The starting design is an antibody Fv set against a largely helical face of a TIGR00725 family protein.

Target: MRKVIVSIIGPSQPSKEVAETAYQVGKLVGARGWVLLSGGRTGVAEWASRGAKESGGLTVGVLPEATPESANPYIDIAIPSGMHEARNFIVVNAADAVIAIGTSFGTISEMAMALRIGKFMVGLHIPKPFILPVREVDSPEEAVSIVAEYLEGRKR

Starting design: VH: QVQLQQSGAELVRAGSSVKMSCKASGYTFTRHDINWVKQRPGQGLEWIGYIFPGNGDTSYNEKFKGKTTLTVDRSSSTAYMQLRSLTSEDAAVYFCARQPIQREGGKIGAMDSWGQGTTLTVSS VL: DIQMTQTTSSLSASLGDRVTISCRASQDVSNFVNWYQQKPDGTVKLLIYYASNLLSGVPSRFSGSGSGTDYSLTISNLEHEDIATYFCQQSFSFERTFGGGTKLEIK

This is the structural model for those sequences.
């Protein structure tokens, strides 16, 4: 049986509030036994990965570099892609669901990729107004609950 | 067997600094967090912050930013806490505690091994 | 900050009794609540993590329960060694916070 993969996307330099949200989402994802996937670097990726590890979850990072040394310390499995920014498609495409936390140019590009290829995505800390049609929620619990409902509905 | 051995009691003048230690044994020091907790006389427990010895990453309770610096010496498996600009409000017992972060630790968000505490007295 | 409130600051009970210590969080903490025991000599030990999981080596007369904002520690069949102060602590937010503690005395 293939494990559920939830991808976390967000800024590399988050505000304190965005970082805290990423940490809490990570704890909830890990507590559900889902694999947490990220770009494996700093910011939202790091905070979410730490949260997941503290709750016993498995963490995976798809790194832009060709070697694993740049992975944040909370990555269990580091995948050095060597694809630089192009690796962001792998992060999005591997997901069973995407949780976006905050925005940056890089995060917005990943959101656009997720929408373009039809990935289920939930957003936290999304500025208003926002040009992309992202399903917005108000709390980490809501985000993870909606993902869980989607994944249950997918079982045929 | 996990053990955290803290340095002895300190008596320090107000306005100066103090640095206390927490020596870890019985586990791989670089794989788990060291947290620090304050307990003023007759009061409860207050979280100060943590350090991850693997890379030196720290984070602090907002109340202790600017007051506290956490460091480690990996070669001696020792964590340090420095308090600066001491006042009578800093007089307390200070604990270090391990929080597992790797999957083999298994404990979700908990401080599973505590040091014996270091008593700090501040003189005027 | 998430505040953790233990409204009972001290509690007295007899040997063999069952007691329940309550802890309330200022917001939902999704079962990320831990319980610690501080003996009179000052030593601190973890008893319960993730609301209800008993740490290996802790007597089975200790149990934890709760969800959302309301959590409790139950001690059945009280023994003399249970004289201690008990603290709840949330770890859902990055900035951990402790309850004020409940001092248990045995008559």
């Amino acid at each position: 049986m293939r494990k559920v993969i939830v991808s976390i996307i967000g800024p590399s330099q988050p505000s304190k509030e965005v970082a805290e949200t990423a940490y809490q989402v990570g704890k909830l994802v890990g507590a559900r036994g889902w694999v947490l996937l990220s770009g494996g670097r700093t910011g939202v990726a790091e905070w979410a990965s730490r949260g997941a590890k503290e709750s016993g979850g498995l963490t995976v990072g798809v790194l832009p570099e060709a070697t694993p040394e740049s992975a944040n310390p909370y990555i269990d499995i580091a995948i050095p892609s060597g694809m630089h920014e192009a690796r962001n498609f792998i992060v999005v495409n591997a997901a069973d669901a995407v949780i976006a936390i905050g925005t940056s140019f890089g995060t917005i590009s990943e959101m656009a990729m997720a929408l373009r290829i039809g990935k289920f995505m939930v957003g936290l800390h999304i500025p208003k107004p926002f040009i992309l049609p992202v399903r917005e929620v108000d709390s980490p619990e809501e985000a993870v609950s909606i993902v869980a409902e989607y994944l249950e509905g997918r079982k045929r | 067997q996990v053990q955290l051995q803290q340095s002895g009691a300190e008596l320090v003048r107000a306005g100066s600094s103090v640095k206390m230690s927490c020596k870890a044994s019985g586990y791989t020091f670089t794989r788990h967090d060291i947290n620090w907790v304050k307990q003023r006389p007759g009061q409860g427990l207050e979280w100060i912050g943590y350090i991850f010895p693997g890379n030196g990453d720290t984070s602090y309770n907002e109340k202790f930013k600017g007051k506290t610096t956490l460091t480690v010496d990996r070669s001696s498996s020792t964590a340090y806490m420095q308090l600066r600009s001491l006042t009578s409000e800093d007089a307390a017992v200070y604990f270090c505690a391990r929080q597992p972060i790797q999957r083999e630790g298994g404990k979700i968000g908990a401080m599973d091994s505590w040091g014996q505490g270091t008593t700090l007295t501040v003189s005027s | 900050d998430i505040q953790m409130t233990q409204t009972t600051s001290s509690l007295s009970a007899s040997l063999g009794d069952r007691v329940t210590i309550s802890c309330r969080a200022s917001q939902d903490v999704s079962n990320f609540v831990n319980w610690y025991q501080q003996k009179p000599d000052g030593t601190v030990k973890l008893l319960i993590y993730y609301a209800s999981n008993l740490l290996s080596g802790v007597p089975s007369r200790f149990s934890g329960s709760g969800s959302g904002t309301d959590y409790s520690l139950t001690i059945s069949n009280l023994e003399h060694e249970d004289i201690a102060t008990y603290f709840c602590q949330q770890s859902f937010s990055f900035e951990r916070t402790f309850g004020g503690g409940t001092k248990l005395e045995i008559k």

Residues are numbered sequentially along each chain, with H: marking the heavy chain, L: the light chain and no prefix the target. The light chain lies along the helix bearing Glu20, Tyr23 and Lys27, while the heavy chain covers Arg50, Glu54 and the Pro73 loop. All structures and outcomes here are computed, with no laboratory measurement behind them. Each step edits the best design so far, called the parent.

## Step 1: H:Gln99 and L:Arg96

Binding with glutamate in place of H:Gln99 and leucine in place of L:Arg96 is predicted to worsen. Leucine gives up the arginine's salt bridge to Glu54 and hydrogen bond to Tyr23, while the glutamate brings negative charge near Glu54. Either change could be responsible.

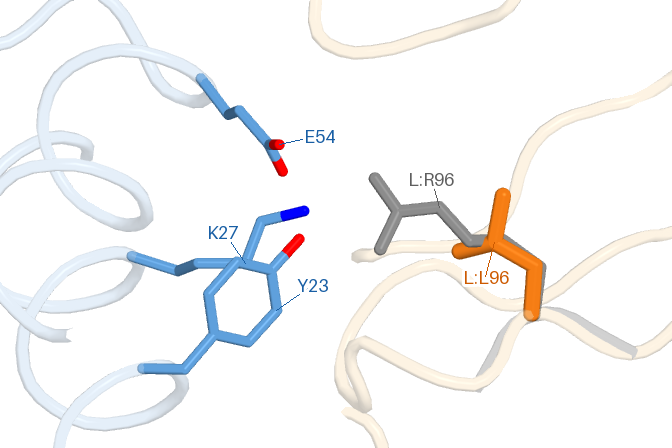
Leucine in place of L:Arg96 near Tyr23, Lys27 and Glu54, with the old side chain gray, the new orange and target residues blue. In every panel, a dashed line is a polar contact in that particular model; the text follows the consensus of the predictions, so the two can differ.

## Step 2: H:Asn55

Relative to the parent, valine in place of H:Asn55 is expected to bind about the same. Both rest against Pro73, so this contact seems not to need the amide. The parent stays.

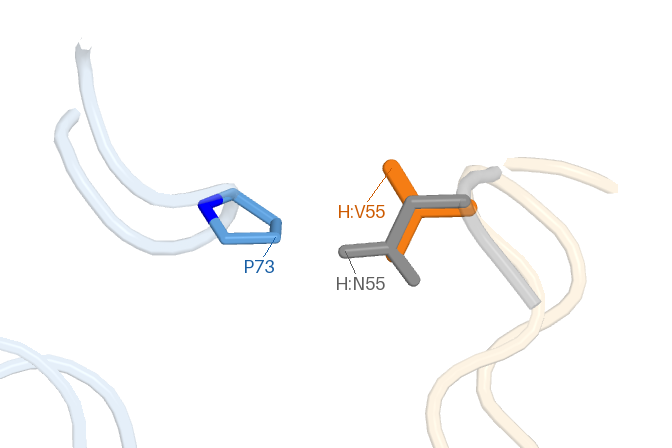
Valine in place of H:Asn55, with Pro73.

## Step 3: H:Asp57 and L:Tyr50

The variant with tyrosine in place of H:Asp57 and leucine in place of L:Tyr50 binds more weakly in the prediction. The aspartate sat near the similarly charged Glu46, and L:Tyr50 only grazed Ala31. Neither replacement finds a lasting partner, and the contacts leave the decline unexplained.

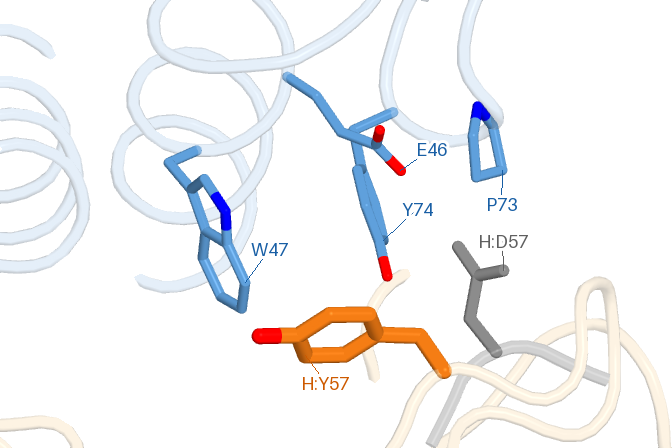
Tyrosine in place of H:Asp57, with Glu46, Trp47, Pro73 and Tyr74.

## Step 4: H:Tyr50, L:Ser30 and L:Phe32

With aspartate in place of H:Tyr50, isoleucine in place of L:Ser30 and glutamine in place of L:Phe32, predicted binding worsens sharply. Aspartate trades the tyrosine's packing and hydrogen bond with Arg50 for a salt bridge. Isoleucine meets Leu28 but lacks serine's hydrogen bond to Glu141, and glutamine hydrogen-bonds to Lys27 and Ser55, where the phenyl ring lay. The new polar bonds may not repay the loss of two aromatic rings, though no edit is tested alone.

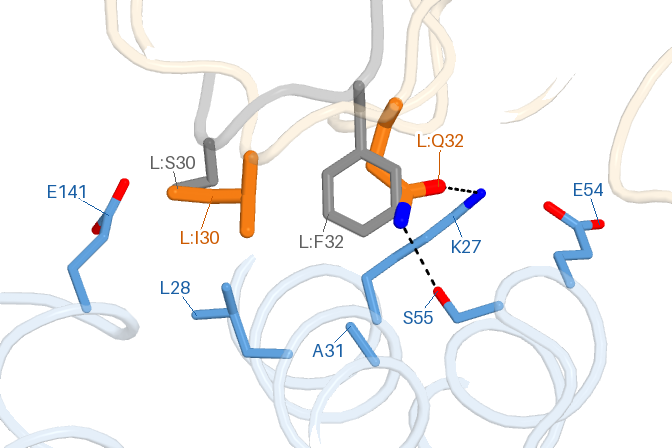
Glutamine in place of L:Phe32 and isoleucine in place of L:Ser30, with Lys27, Leu28, Ser55 and Glu141.

## Step 5: H:Asp33 and L:Phe92

Against the parent, glutamate in place of H:Asp33 with valine in place of L:Phe92 is expected to bind worse. Glutamate keeps the salt bridge to Arg50 and adds a hydrogen bond to Tyr74. Valine only brushes the helix, whereas phenylalanine spanned Gln24, Leu28 and Glu141, making lost packing the likelier cause.

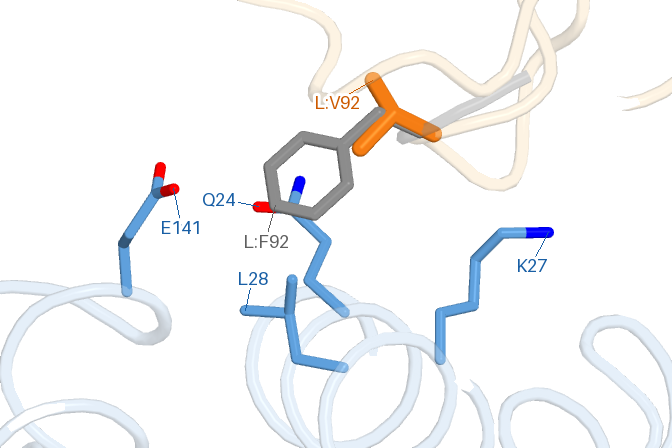
Valine in place of L:Phe92, with Gln24, Lys27, Leu28 and Glu141.

## Step 6: L:Phe92

Threonine in place of L:Phe92 gives a weaker predicted binder. It touches Gln24 but no longer reaches Leu28 or Glu141. This single edit suggests that the position needs the reach of a large side chain, which valine also lacks.

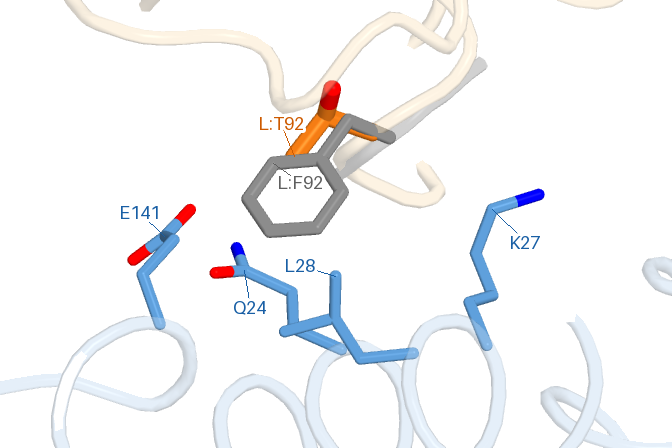
Threonine in place of L:Phe92, with Gln24, Lys27, Leu28 and Glu141.

## Step 7: H:Ile101 and H:Ile108

Binding with leucine in place of H:Ile101 and glycine in place of H:Ile108 is predicted to improve. Leucine adds Lys53 to the existing contacts with Glu54 and Tyr74. H:Ile108 had no stable partner, but the glycine backbone hydrogen-bonds to Lys27 and to the backbone of Glu54, which H:Lys107 now also bonds. Glycine's small size and flexibility may let the loop settle closer. Both edits enter the new parent.

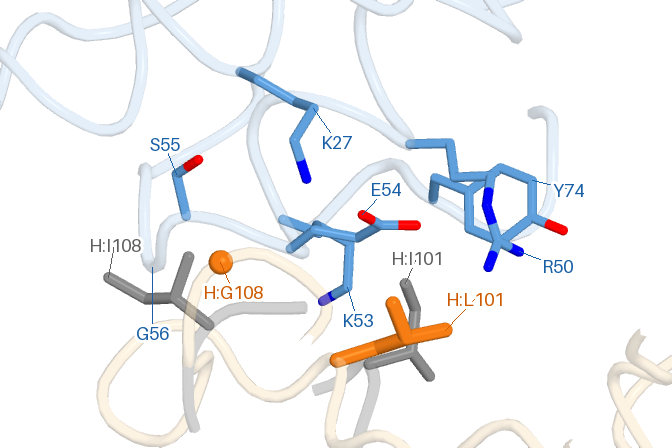
Leucine in place of H:Ile101 and glycine in place of H:Ile108, with Lys27, Lys53, Glu54 and Tyr74.

## Step 8: H:Tyr50, L:Phe32 and L:Tyr50

Relative to the parent, a design with arginine in place of H:Tyr50, tryptophan in place of L:Phe32 and phenylalanine in place of L:Tyr50 is expected to bind worse. Arginine bonds to Tyr74 but sets a positive charge against Arg50. Tryptophan extends beyond Lys27 to Ala31 and Ser55, while phenylalanine loses a faint touch on Ala31. The backbone bonds from H:Gly108 to Lys27 and H:Lys107 to Glu54 disappear, so repulsion and a disturbed loop are both plausible causes.

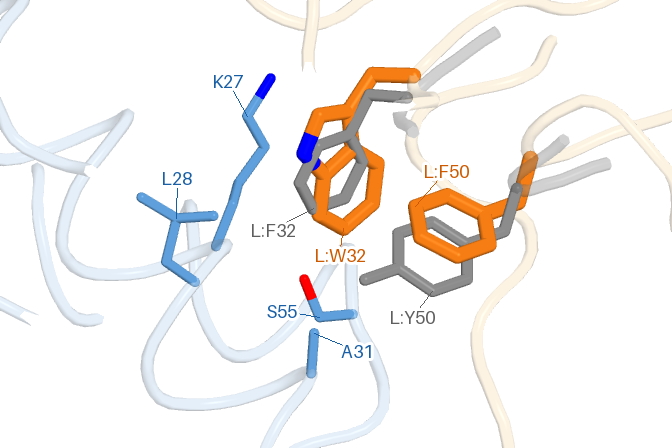
Tryptophan in place of L:Phe32 and phenylalanine in place of L:Tyr50, with Lys27, Ala31 and Ser55.

## Step 9: H:Asp57

The variant with valine in place of H:Asp57 roughly matches the parent in predicted binding. It removes the negative charge near Glu46 and skims Tyr74, so that repulsion appears to cost little. Aspartate stays.

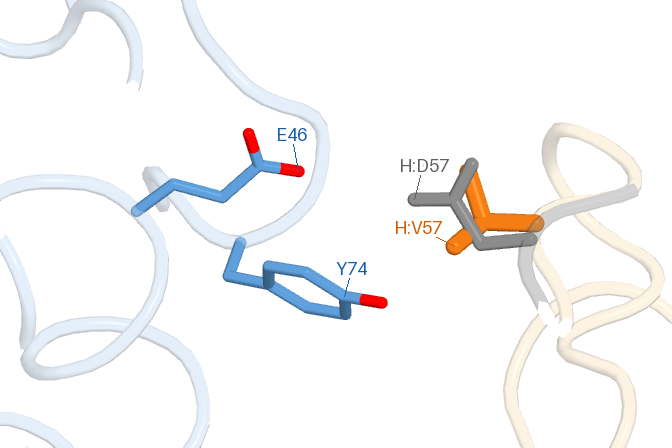
Valine in place of H:Asp57, with Glu46 and Tyr74.

## Step 10: H:Lys107

Predicted binding holds with arginine in place of H:Lys107. The bond to Glu54 runs between backbones, so either side chain can serve. H:Arg103 gains contact with Gly56 and Gly57 without evident benefit, and lysine stays.

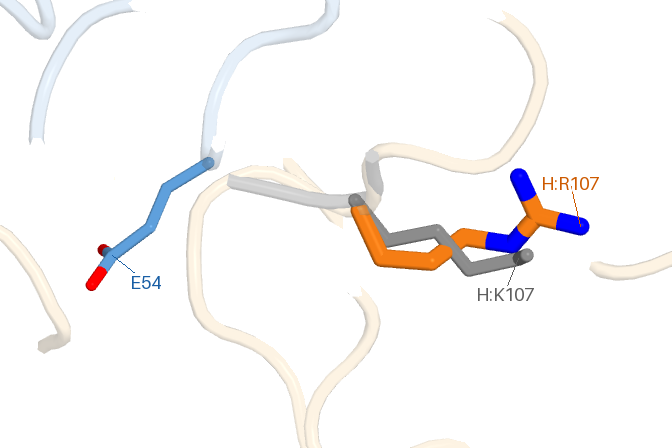
Arginine in place of H:Lys107, with Glu54.

## Step 11: H:Gly106

Compared with the parent, glutamine in place of H:Gly106 is expected to bind better. Glycine hardly met the target, whereas glutamine lies across Glu54, Ser55 and Gly56 at the end of a helix. H:Arg103 settles against Gly56 and Gly57, and L:Phe32 against Ser55. The added packing seems to outweigh losing the H:Lys107 backbone bond, and this variant becomes the parent.

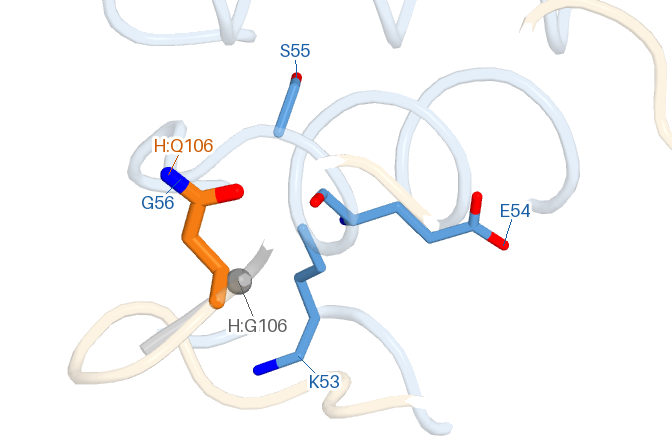
Glutamine in place of H:Gly106, with Lys53, Glu54, Ser55 and Gly56.

## Step 12: L:Tyr50

With phenylalanine in place of L:Tyr50, variant and parent bind about equally in the prediction. Both rings just graze Ala31, and the hydroxyl appears dispensable. The parent is kept.

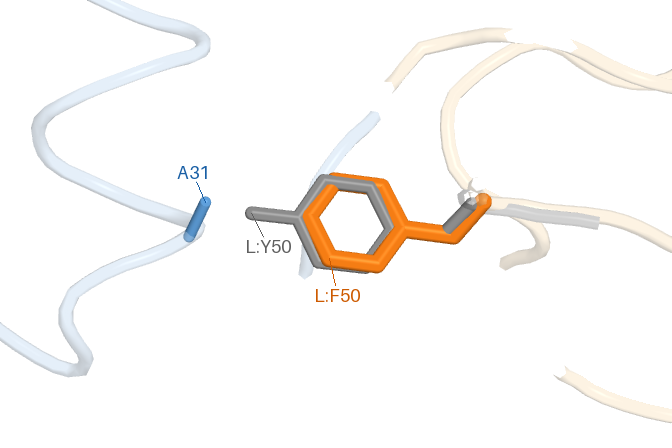
Phenylalanine in place of L:Tyr50, with Ala31.

## Step 13: H:Leu101 and L:Ser93

Binding with isoleucine in place of H:Leu101 and glutamine in place of L:Ser93 is predicted to hold. Isoleucine keeps Glu54 and Tyr74 and adds Arg50, although H:Arg103 loses its loop contacts. Glutamine, like serine, only skims the Glu20 helix. Tolerance of the original isoleucine hints that glycine mattered more in step 7, without proving it. Neither edit is retained.

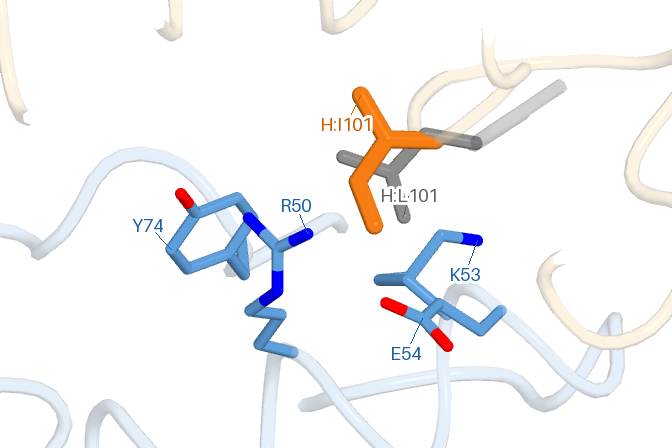
Isoleucine in place of H:Leu101, with Arg50, Lys53, Glu54 and Tyr74.

## Step 14: H:Gly54, H:Gly56 and L:Phe94

Relative to the parent, the combination of leucine in place of H:Gly54, aspartate in place of H:Gly56 and isoleucine in place of L:Phe94 is expected to bind better. Neither glycine engaged the target; leucine now brushes Pro73, and aspartate has no partner. Isoleucine keeps the backbone bond to Glu20 and the contact with Tyr23, and also nestles against Glu20 and Trp47. L:Ser93 gains a hydrogen bond to Glu20. A branched side chain may fit here better, but the credit cannot be divided. All three edits carry forward.

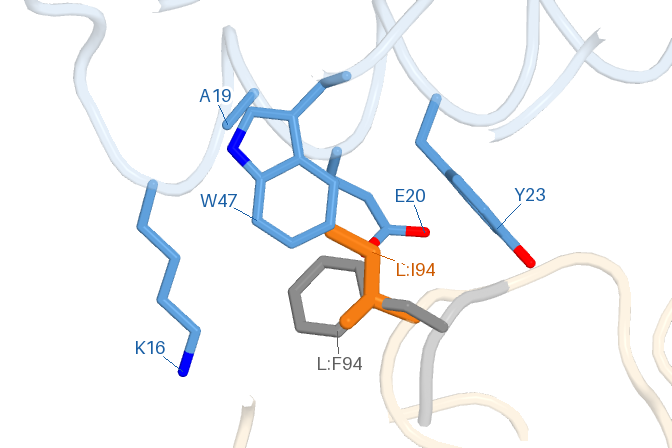
Isoleucine in place of L:Phe94, with Glu20, Tyr23 and Trp47.

## Step 15: H:Phe52 and H:Leu54

The variant with leucine in place of H:Phe52 and isoleucine in place of H:Leu54 is about level with the parent in predicted binding. H:Leu52 still covers Pro73 and Tyr74, and H:Ile54 remains marginal beside Pro73. Nonpolar contact seems sufficient without an aromatic ring. The parent stands.

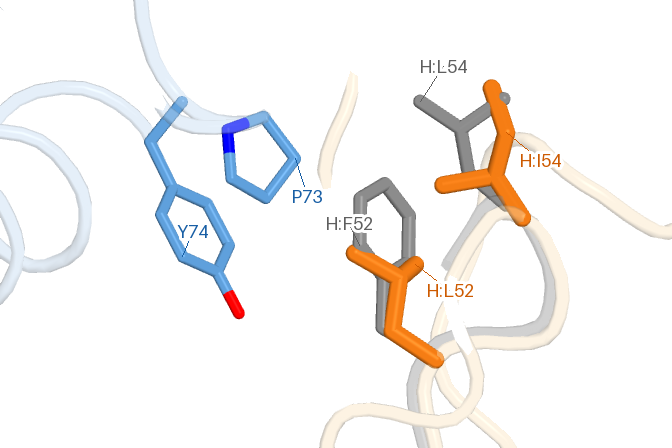
Leucine in place of H:Phe52 and isoleucine in place of H:Leu54, with Pro73 and Tyr74.

## Step 16: H:Gln102 and H:Gln106

Predicted binding worsens with arginine in place of H:Gln102 and lysine in place of H:Gln106. Arginine turns a slight touch on Lys53 into packing and a backbone bond, and forms a salt bridge with Asp76. Lysine, however, loosens the hold on Glu54, Ser55 and Gly56, while H:Leu101 leaves Tyr74. An exposed salt bridge may not offset that lost packing, and both edits are dropped.

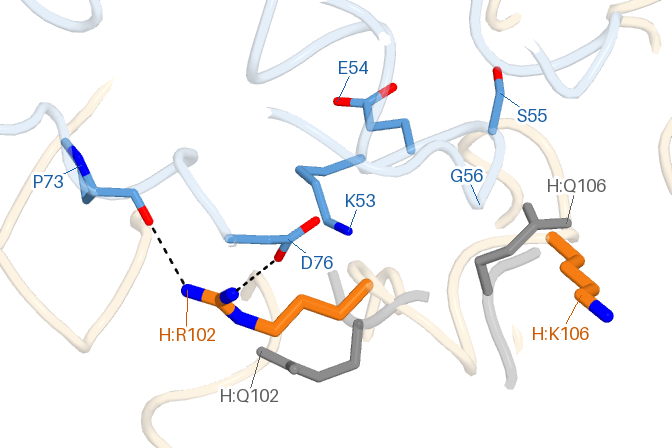
Lysine in place of H:Gln106 and arginine in place of H:Gln102, with Lys53, Glu54, Ser55, Gly56 and Asp76.

## What the target favors

The best design comes from step 14 and carries H:Leu54, H:Asp56, H:Leu101, H:Gln106, H:Gly108 and L:Ile94. It is predicted to bind far better than the start, with a confidently modelled interface.

Final design: VH: QVQLQQSGAELVRAGSSVKMSCKASGYTFTRHDINWVKQRPGQGLEWIGYIFPLNDDTSYNEKFKGKTTLTVDRSSSTAYMQLRSLTSEDAAVYFCARQPLQREGQKGGAMDSWGQGTTLTVSS VL: DIQMTQTTSSLSASLGDRVTISCRASQDVSNFVNWYQQKPDGTVKLLIYYASNLLSGVPSRFSGSGSGTDYSLTISNLEHEDIATYFCQQSFSIERTFGGGTKLEIK

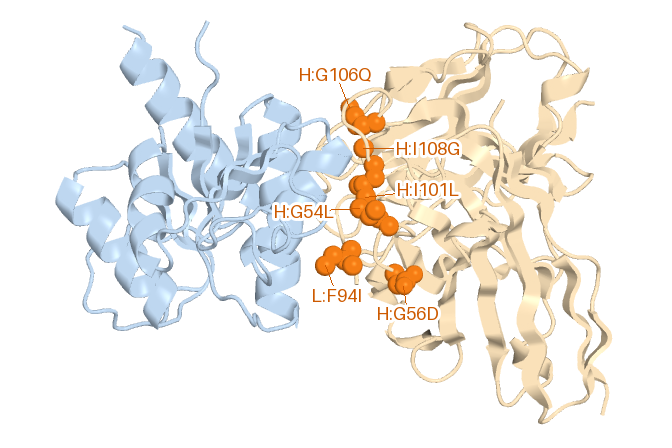
The final complex, with the target pale blue, the binder pale orange and side chains that differ from the start as orange spheres.

The predictions favor close packing along both helices. Single edits support a large side chain such as L:Phe92 over Gln24 and Leu28, and H:Gln106 across Glu54 to Gly56. Combined edits point to glycine at H:108, with its backbone bonding Lys27 and Glu54, and to branched nonpolar residues at H:101 and at L:94, the latter against Tyr23 and Trp47.

The best design also keeps H:Asp33 and H:Tyr50 at Arg50, L:Phe32 at Lys27, and L:Arg96 at Glu54 and Tyr23. H:55, H:57, H:107 and L:50 tolerate some substitution. The predictions argue against shrinking L:Phe92 and, less directly, against charging H:50, adding negative charge beside Glu54 or trading packing for a salt bridge.